# Design review: a two-helix minibinder on a bacterial tyrosine phosphatase

## The starting design and how it sits

The target is a protein-tyrosine-phosphatase from Thermomonosporaceae, an enzyme of the class that removes phosphate from tyrosine residues. The binder is a 64-residue minibinder. Structures and binding outcomes here all come from a structure prediction model; nothing was measured in a laboratory.

Target sequence: MGDEFRIVIVCTANICRSPMAEAMIRQALRAYGPGAASITVESAGVYGHEGSPIAPGSAAALNALGIEDDGHRGRRLTPAIVGAADLVLTMEEGHRDAILAGSPEARDKTFALREFARLAGGEAPPADAGVAARARALVAAAGRRRTVLPWAGVDDVPDPYGGPDEGYHACAALLLGEVGTLLRPLLTPRS

Starting design: MSRSRRYRSRRYRAVLRTFKALIELYKRAIDYFSKKGDFDRAENLKESRKNSVEFFEDLLEFLR

The predicted pose of the binder on its target:
Amino acid sequence: MGDEFRIVIVCTANICRSPMAEAMIRQALRAYGPGAASITVESAGVYGHEGSPIAPGSAAALNALGIEDDGHRGRRLTPAIVGAADLVLTMEEGHRDAILAGSPEARDKTFALREFARLAGGEAPPADAGVAARARALVAAAGRRRTVLPWAGVDDVPDPYGGPDEGYHACAALLLGEVGTLLRPLLTPRS
Amino acid sequence: MSRSRRYRSRRYRAVLRTFKALIELYKRAIDYFSKKGDFDRAENLKESRKNSVEFFEDLLEFLR
């Protein structure tokens, strides 16, 4: 029986960072092809601006990368969205903590993006499993590693809002790097 | 000619374009923060670039 695996990317307003990460993941899944069809990605904001288009600086950074935002419209994160997700990835530790304050049952599926990339990036889930099963294995492994691997660093993706183009470029590059790290064990098994 | 081969060829070229553009974004961002003396951010971006290269090389090989 096949499963859907739903990823939700979360930032504050859902106009700068999380729309970029969403677009990046979606593009990578499309490039991988039909084998990734069971994985979906969406985004929301803790204080999401309903209906707002992606911020111009983020749109420009995605355009430079040749990545489409698919007509993004901002939305507010709700407990229903969290409950329906199989993996919640936040731009900041503070977003993760806010989600867990309202939805403590989501603890085992909610991570800062950089946290998840760090914890899951070295995993080798079964190469012969379907991609949704591989994703679930990565979430479980990241959850176990989080409980036993101390971390003193900061897993925040800096907010480029209100800053120069170079800040949006840096944010986009960092995000694509983190996305690549987390997707590599999922889409391109280690040889 | 196989439809699957043409589809992968178009995806391969699109991914390659994104990879080349990403390397340029890294260069610009690393140069920017290096010139501002924010060497920690510049070094973080260099490490991020290494991870991106590994992913894109794997994805391009898959699509070949």

The modelled binder meets the target through two helices. The surface they cover is mostly small and greasy: target Ala28, Ala31 and Tyr32 on one side, Ala61 to Ile67 on another, and the long stretch from Glu166 to Leu187. A few charged residues, notably target Arg114, Glu166 and Arg184, punctuate it.

Helix 1 of the binder lays Ala21, Leu22 and Leu25 against target Leu65. The side chains of Arg11, Thr18 and Tyr26 hydrogen-bond to target backbone, at Ala31 and Tyr32, at Leu65, and at Ala173 respectively. Helix 2 sets Phe55 among target Gly180, Leu183 and Arg184, while Glu54 and Asp58 form salt bridges with Arg184. Phe62 rests on target Tyr32. This design is the first baseline, and each variant below is compared with the baseline current at that point.

## T18I

This variant replaces binder Thr18, in helix 1, with isoleucine. It scores level with the baseline, which stays as it is. Thr18 hydrogen-bonds to the backbone of target Leu65 and packs against Leu65 and Ile67. Ile18 cannot make that hydrogen bond, and it only grazes target Gln27, Leu65 and Leu176. Its extra greasy surface may make up for the lost polar contact, though the contacts alone do not show this.

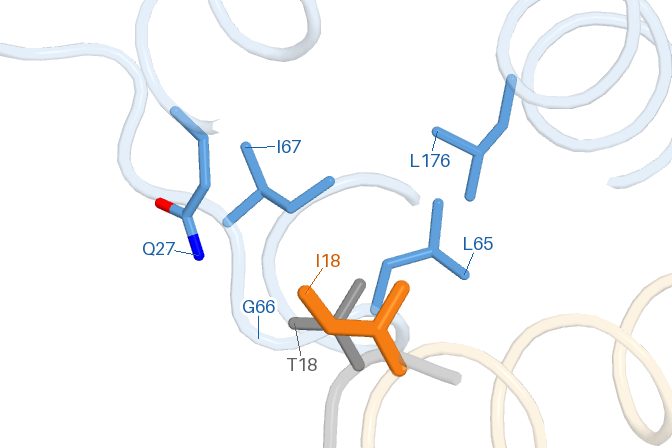
Close-up of T18I with target Gln27, Leu65, Gly66, Ile67 and Leu176; the old side chain is gray, the new one orange and the target's residues blue. In every panel, a dashed line is a polar contact in that particular model; the discussion ignores those that don't recur across predictions.

## Y26D

Here binder Tyr26, also in helix 1, becomes aspartate. The baseline is neither beaten nor undercut, and it is kept. Tyr26 packs on target Ala173 and hydrogen-bonds to its backbone; the shorter, charged Asp26 makes only slight contact there. Elsewhere, binder Phe55 gains packing on target Ala28. Whether that offsets the loss is unclear, and the contacts do not settle why the change costs so little.

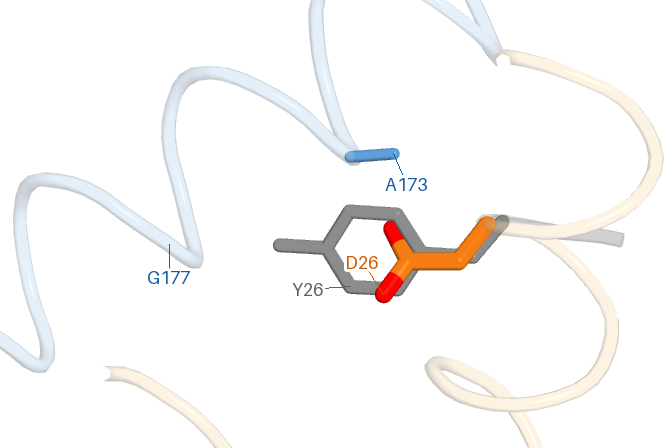
Close-up of Y26D with target Ala173 and Gly177.

## S52K

The mutation puts lysine in place of binder Ser52 in helix 2. The variant scores far below the baseline, so serine stays. Ser52 sits lightly against target Leu176 and Gly177. With lysine, the model finds no dependable placement for the binder, so no new contacts can be read. A likely reason is size and charge: a long, charged side chain is hard to fit where a small one sits close to the target.

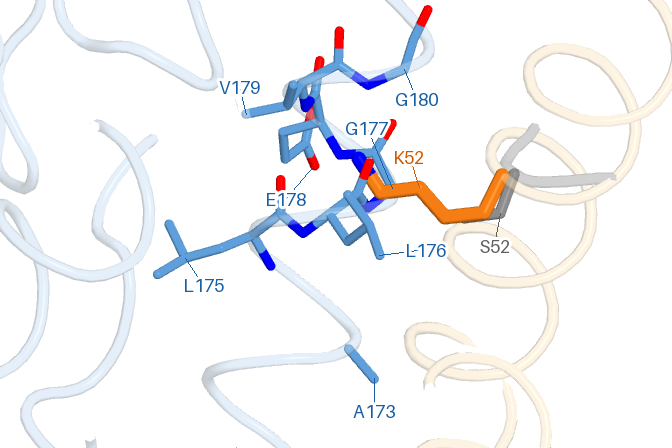
Close-up of S52K, with the variant laid onto the earlier design's pose, and target Ala173, Leu175, Leu176, Gly177, Glu178, Val179 and Gly180.

## L25A

Binder Leu25, in the middle of helix 1, is cut back to alanine. The result is on a par with the baseline, which does not change. Leu25 packs on target Leu65 and His169, whereas Ala25 only brushes Leu65 and Ala173. Less greasy surface would be expected to weaken binding, yet the prediction shows no clear penalty, and the contacts do not explain why.

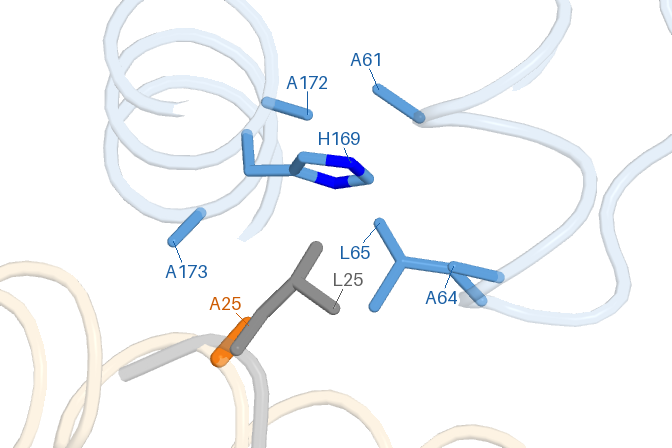
Close-up of L25A with target Ala61, Ala64, Leu65, His169, Ala172 and Ala173.

## R11M/A21F/L22K/L25F

Four mutations in helix 1 arrive together: Arg11 to methionine, Ala21 to phenylalanine, Leu22 to lysine and Leu25 to phenylalanine. The variant scores far below the baseline and is dropped. In the baseline, Arg11 hydrogen-bonds to target backbone at Ala31 and Tyr32, and the other three residues all pack on target Leu65. The variant has no trustworthy pose, so its contacts are unknown. Placing a charged lysine among greasy neighbors and adding bulk at Ala21 are plausible problems, but the blame cannot be divided among the four.

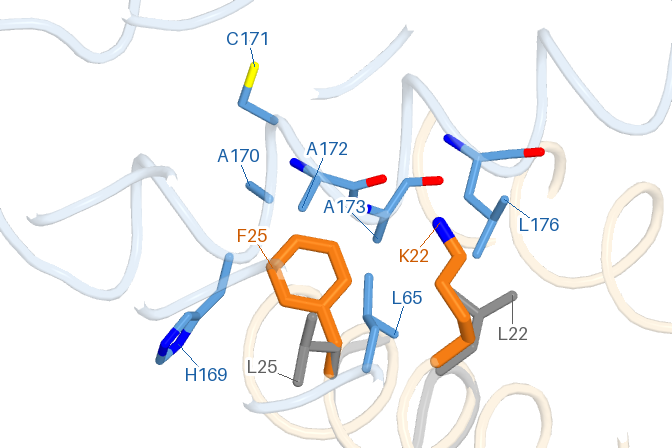
Close-up of L25F and L22K, with the variant laid onto the earlier design's pose, and target Leu65, His169, Ala170, Cys171, Ala172, Ala173 and Leu176.

## L22Y/Y26D/F55W/F62S

This variant combines Leu22 to tyrosine and Tyr26 to aspartate in helix 1 with Phe55 to tryptophan and Phe62 to serine in helix 2. It scores about even with the baseline, which is retained. Tyr22 gives up target Leu65 and Ala173, keeps Leu176 and adds Gly177. Asp26 again makes little contact with Ala173. Trp55 holds Gly180, Leu183 and Arg184 and reaches Ala28 too, while Ser62 loses Phe62's hold on target Tyr32. The larger aromatic at 55 may compensate for losses elsewhere, but the mutations are not separated.

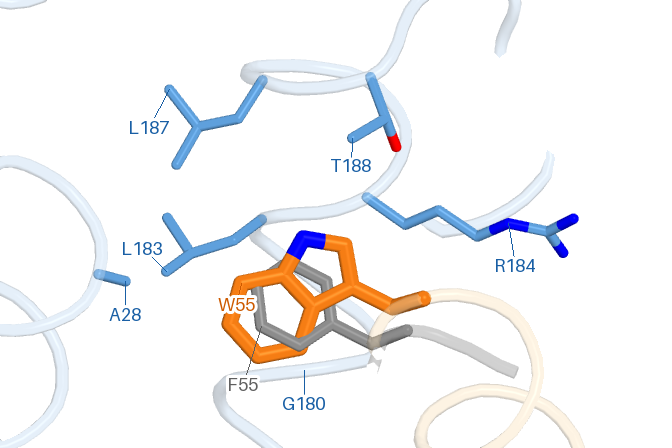
Close-up of F55W with target Ala28, Gly180, Leu183, Arg184, Leu187 and Thr188.

## L25M

Binder Leu25 now becomes methionine. This variant scores above the baseline and becomes the new one, so Met25 is carried forward. Leu25 touches target Leu65 and His169; Met25 keeps both and adds Ala61. Some contacts weaken elsewhere, including Arg11's with target Ala31 and Tyr32. Methionine's long, flexible, apolar side chain probably suits this greasy patch, which would fit the predicted gain.

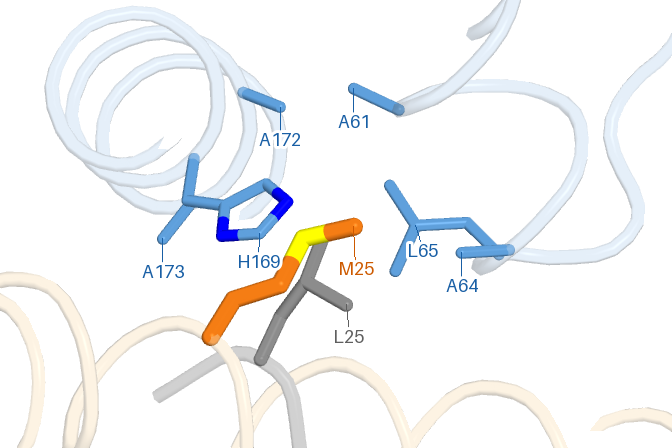
Close-up of L25M with target Ala61, Ala64, Leu65, His169, Ala172 and Ala173.

## S48A

Binder Ser48, in helix 2, is changed to alanine on the Met25 background. The variant scores above the baseline and replaces it, with Ala48 joining Met25. Ser48 lies only loosely near target Ala173 and Leu174, while Ala48 packs on Leu174. Removing a polar hydroxyl beside a leucine is a reasonable explanation. Several contacts also shift in helix 1: Arg11, Thr18 and Leu22 gain packing, and Met25 loses Ala61.

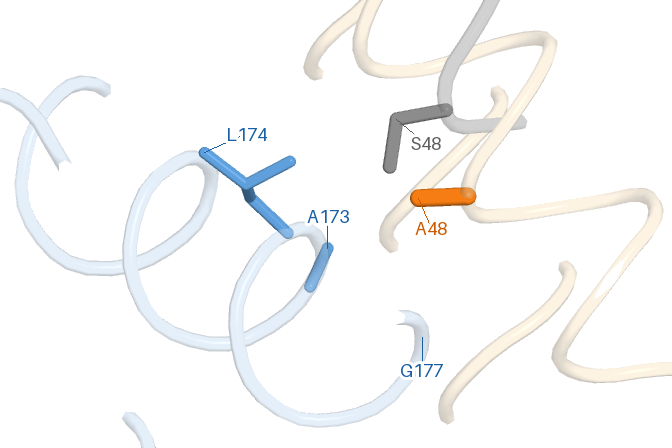
Close-up of S48A with target Ala173, Leu174 and Gly177.

## Y7F/L16S/L22M/F33Y

Four mutations are made at once: Tyr7 to phenylalanine, near the start of the chain, and Leu16 to serine, Leu22 to methionine and Phe33 to tyrosine in helix 1. Together they score above the baseline, and all four are carried forward. Residues 7 and 16 have no steady target contact before or after. Met22 keeps target Leu176 but lets go of Leu65 and Ala173, and Tyr33 still packs on Ala170. Met25 regains Ala61, and binder Leu45 and Asn51 pick up Ala173 and Gly177. The improvement belongs to the set; no single mutation can claim it.

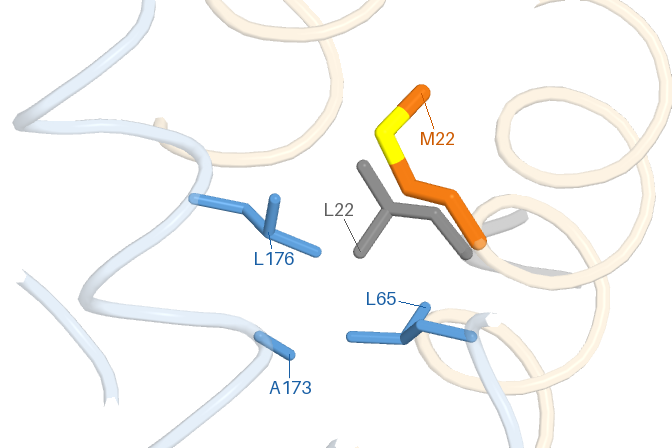
Close-up of L22M with target Leu65, Ala173 and Leu176.

## R41K/L45F/D58F/F62L

All four mutations fall in helix 2: Arg41 to lysine, Leu45 to phenylalanine, Asp58 to phenylalanine and Phe62 to leucine. The variant scores far below the baseline, which stands. The binder shifts to a different pose. Lys41 and Phe45 lose steady contact, giving up target Pro158 and the Ala170, Ala173 and Leu174 patch. Phe58 packs on Leu183, Arg184 and Leu187, and Leu62 gains greasy neighbors, but Asp58's salt bridge with target Arg184 is gone. Losing that charge pairing may contribute, though four changes and a moved binder prevent a firm assignment.

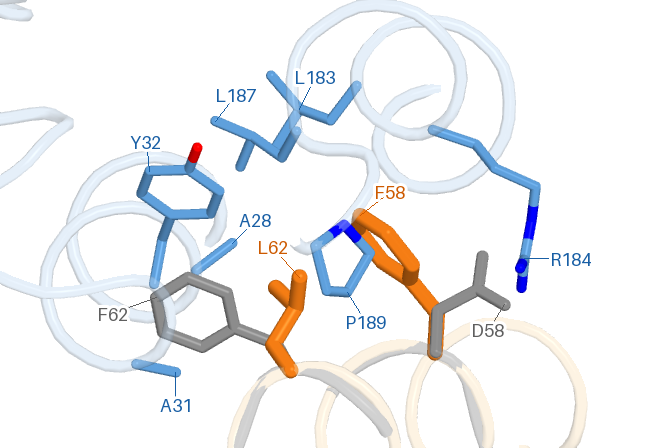
Close-up of D58F and F62L, with the old binder laid onto the new pose, and target Ala28, Ala31, Tyr32, Leu183, Arg184, Leu187 and Pro189.

## M22V/Y26I/Y32H/L63F

Three mutations are in helix 1, Met22 to valine, Tyr26 to isoleucine and Tyr32 to histidine, and one is in helix 2, Leu63 to phenylalanine. The set scores far below the baseline and is not kept. Val22 packs on target Leu65 as well as Leu176, and Phe63 gains Ala31 and Tyr32. Ile26, however, has no polar group to replace Tyr26's hydrogen bonds to the backbone of Ala173 and Gly177, and unmutated Thr18 loses its contacts with Leu65 and Ile67. Lost polar contacts may outweigh the added packing, but the cause is not isolated.

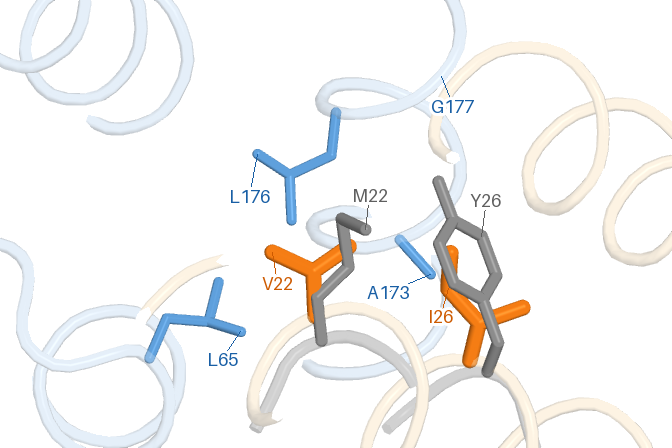
Close-up of Y26I and M22V with target Leu65, Ala173, Leu176 and Gly177.

## F62Y

Binder Phe62, near the end of helix 2, becomes tyrosine. There is no real difference in score, and phenylalanine remains in the baseline. Both side chains pack on target Tyr32, and Tyr62 adds a hydrogen bond to that residue's backbone. The ring that does the packing is retained, which may be why the prediction hardly moves; the extra hydrogen bond brings no visible benefit.

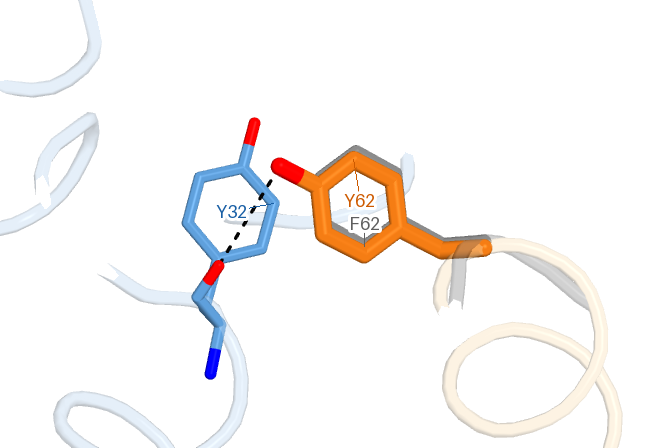
Close-up of F62Y with target Tyr32.

## A21V/M22L/L45S/N51S

This variant changes Ala21 to valine and Met22 back to leucine in helix 1, with Leu45 and Asn51 both becoming serine in helix 2. It scores far below the baseline, which is unchanged. No reliable pose emerges, so only the old contacts can be discussed. Leu45 packs on target Ala170, Ala173 and Leu174, and Asn51 packs on Gly177 and hydrogen-bonds to Thr181. Serine at 45 offers much less greasy surface, a plausible weakness, but the four effects cannot be separated.

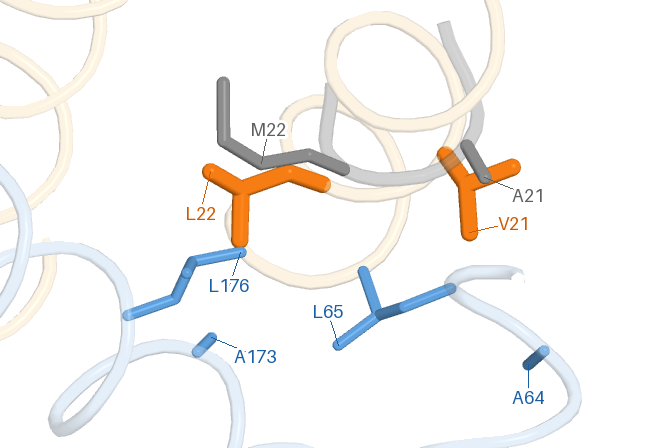
Close-up of M22L and A21V with target Ala64, Leu65, Ala173 and Leu176.

## T18Y/M25Q/Y32H/F62I

Helix 1 takes Thr18 to tyrosine, Met25 to glutamine and Tyr32 to histidine, while helix 2 takes Phe62 to isoleucine. The result falls far below the baseline, so none is adopted. Tyr18 packs broadly on target Gln27, Leu65, Ile67 and Leu176 but loses Thr18's backbone hydrogen bond. Gln25 hydrogen-bonds to His169, yet its packing shrinks to Leu65 alone. Ile62 leaves Tyr32 for Thr188. Polar glutamine in a greasy patch is one likely liability among several.

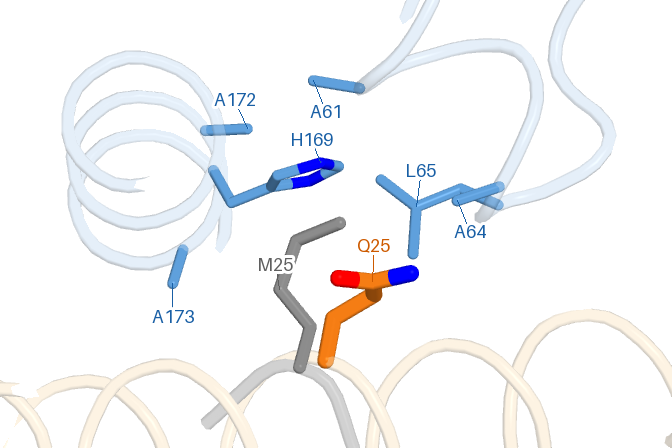
Close-up of M25Q with target Ala61, Ala64, Leu65, His169, Ala172 and Ala173.

## N44Q

Binder Asn44, in helix 2, is lengthened to glutamine. The variant comes out even with the baseline, and asparagine stays. Asn44 lies loosely near target Arg114 and Leu174; Gln44 packs on Leu174. The two side chains share the same polar, uncharged chemistry, which may explain why the added contact changes little.

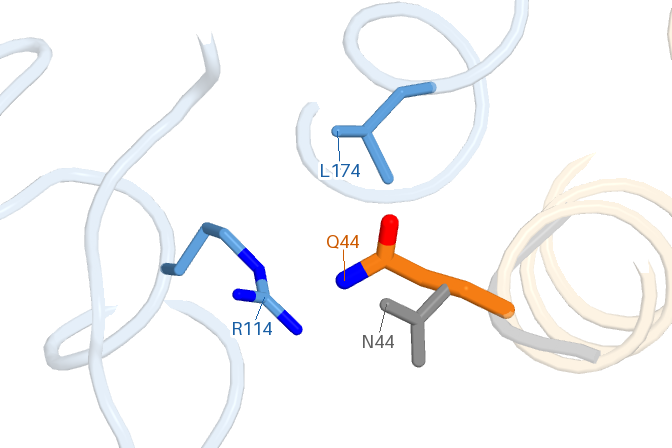
Close-up of N44Q with target Arg114 and Leu174.

## A21N

Binder Ala21, in helix 1, becomes asparagine. It matches the baseline without passing it, and alanine is kept. Ala21 packs on target Leu65. Asn21 keeps that contact, adds packing on Ala64 and hydrogen-bonds to its backbone, while binder Leu45 loses Ala170. The new polar contact may be offset by placing a polar group in greasy surroundings.

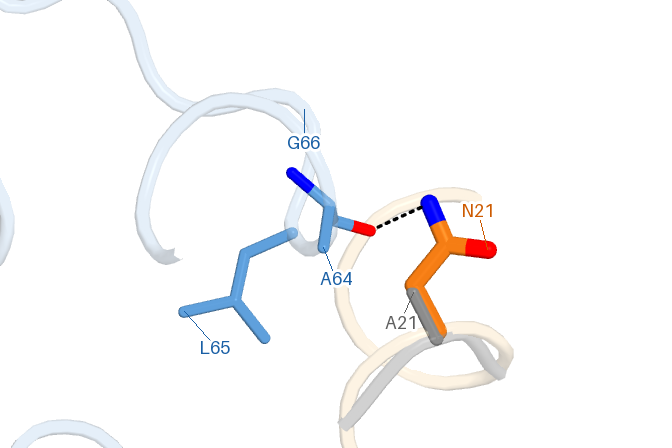
Close-up of A21N with target Ala64, Leu65 and Gly66.

## The final design

The best design is the one carrying Y7F/L16S/L22M/L25M/F33Y/S48A, and it scores far above the starting design. Its predicted interface is confident.

Final design: MSRSRRFRSRRYRAVSRTFKAMIEMYKRAIDYYSKKGDFDRAENLKEARKNSVEFFEDLLEFLR

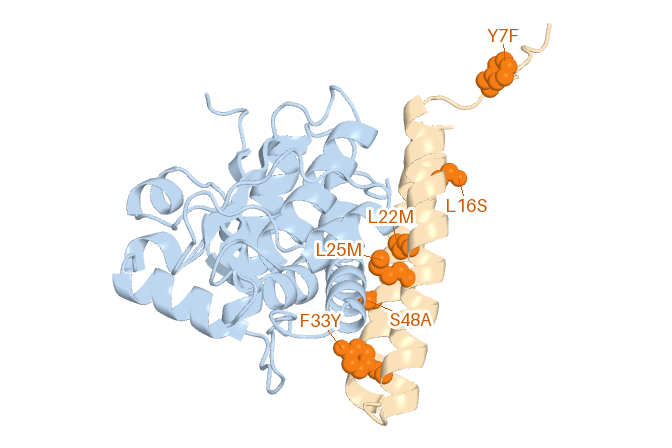
The whole final complex, with the target pale blue, the binder pale orange and the side chains that differ from the start as orange spheres.

## What this target wants from a binder

The predictions favor apolar side chains in the center of the interface. Position 25, facing target Ala61, Leu65, His169 and Ala173, gives the clearest lesson: methionine alone improves on leucine, while alanine holds level. Phenylalanine and glutamine appear there only in groups that fall far behind. At position 48, beside target Leu174, small, apolar alanine is favored over serine. Leucine at 45 looks sensible for the same patch, since phenylalanine and serine both occur in failing groups, but neither was tested alone.

Position 52 calls for a small side chain. In the final model, Ser52 hydrogen-bonds to the backbone of target Leu176 and Gly177, and lysine there is the clearest single change to avoid.

Around target Arg184, acidic Glu54 and Asp58 supply matching charge, and an aromatic at 55 fills the space alongside. Keeping Asp58 is prudent, although its loss was seen only among other changes. At 62, phenylalanine and tyrosine do equally well against target Tyr32.

Other positions are more forgiving. Position 18 accepts threonine or isoleucine, position 21 alanine or asparagine, and position 44 asparagine or glutamine. Tyr26 makes attractive hydrogen bonds, yet aspartate matched it in the starting background, so its importance remains open. Met22 belongs to a successful set, but its own contribution is unknown.

The broader caution is that added contacts do not guarantee a better prediction. Several variants gain packing or a hydrogen bond and only hold level, or fall far behind when other contacts are lost.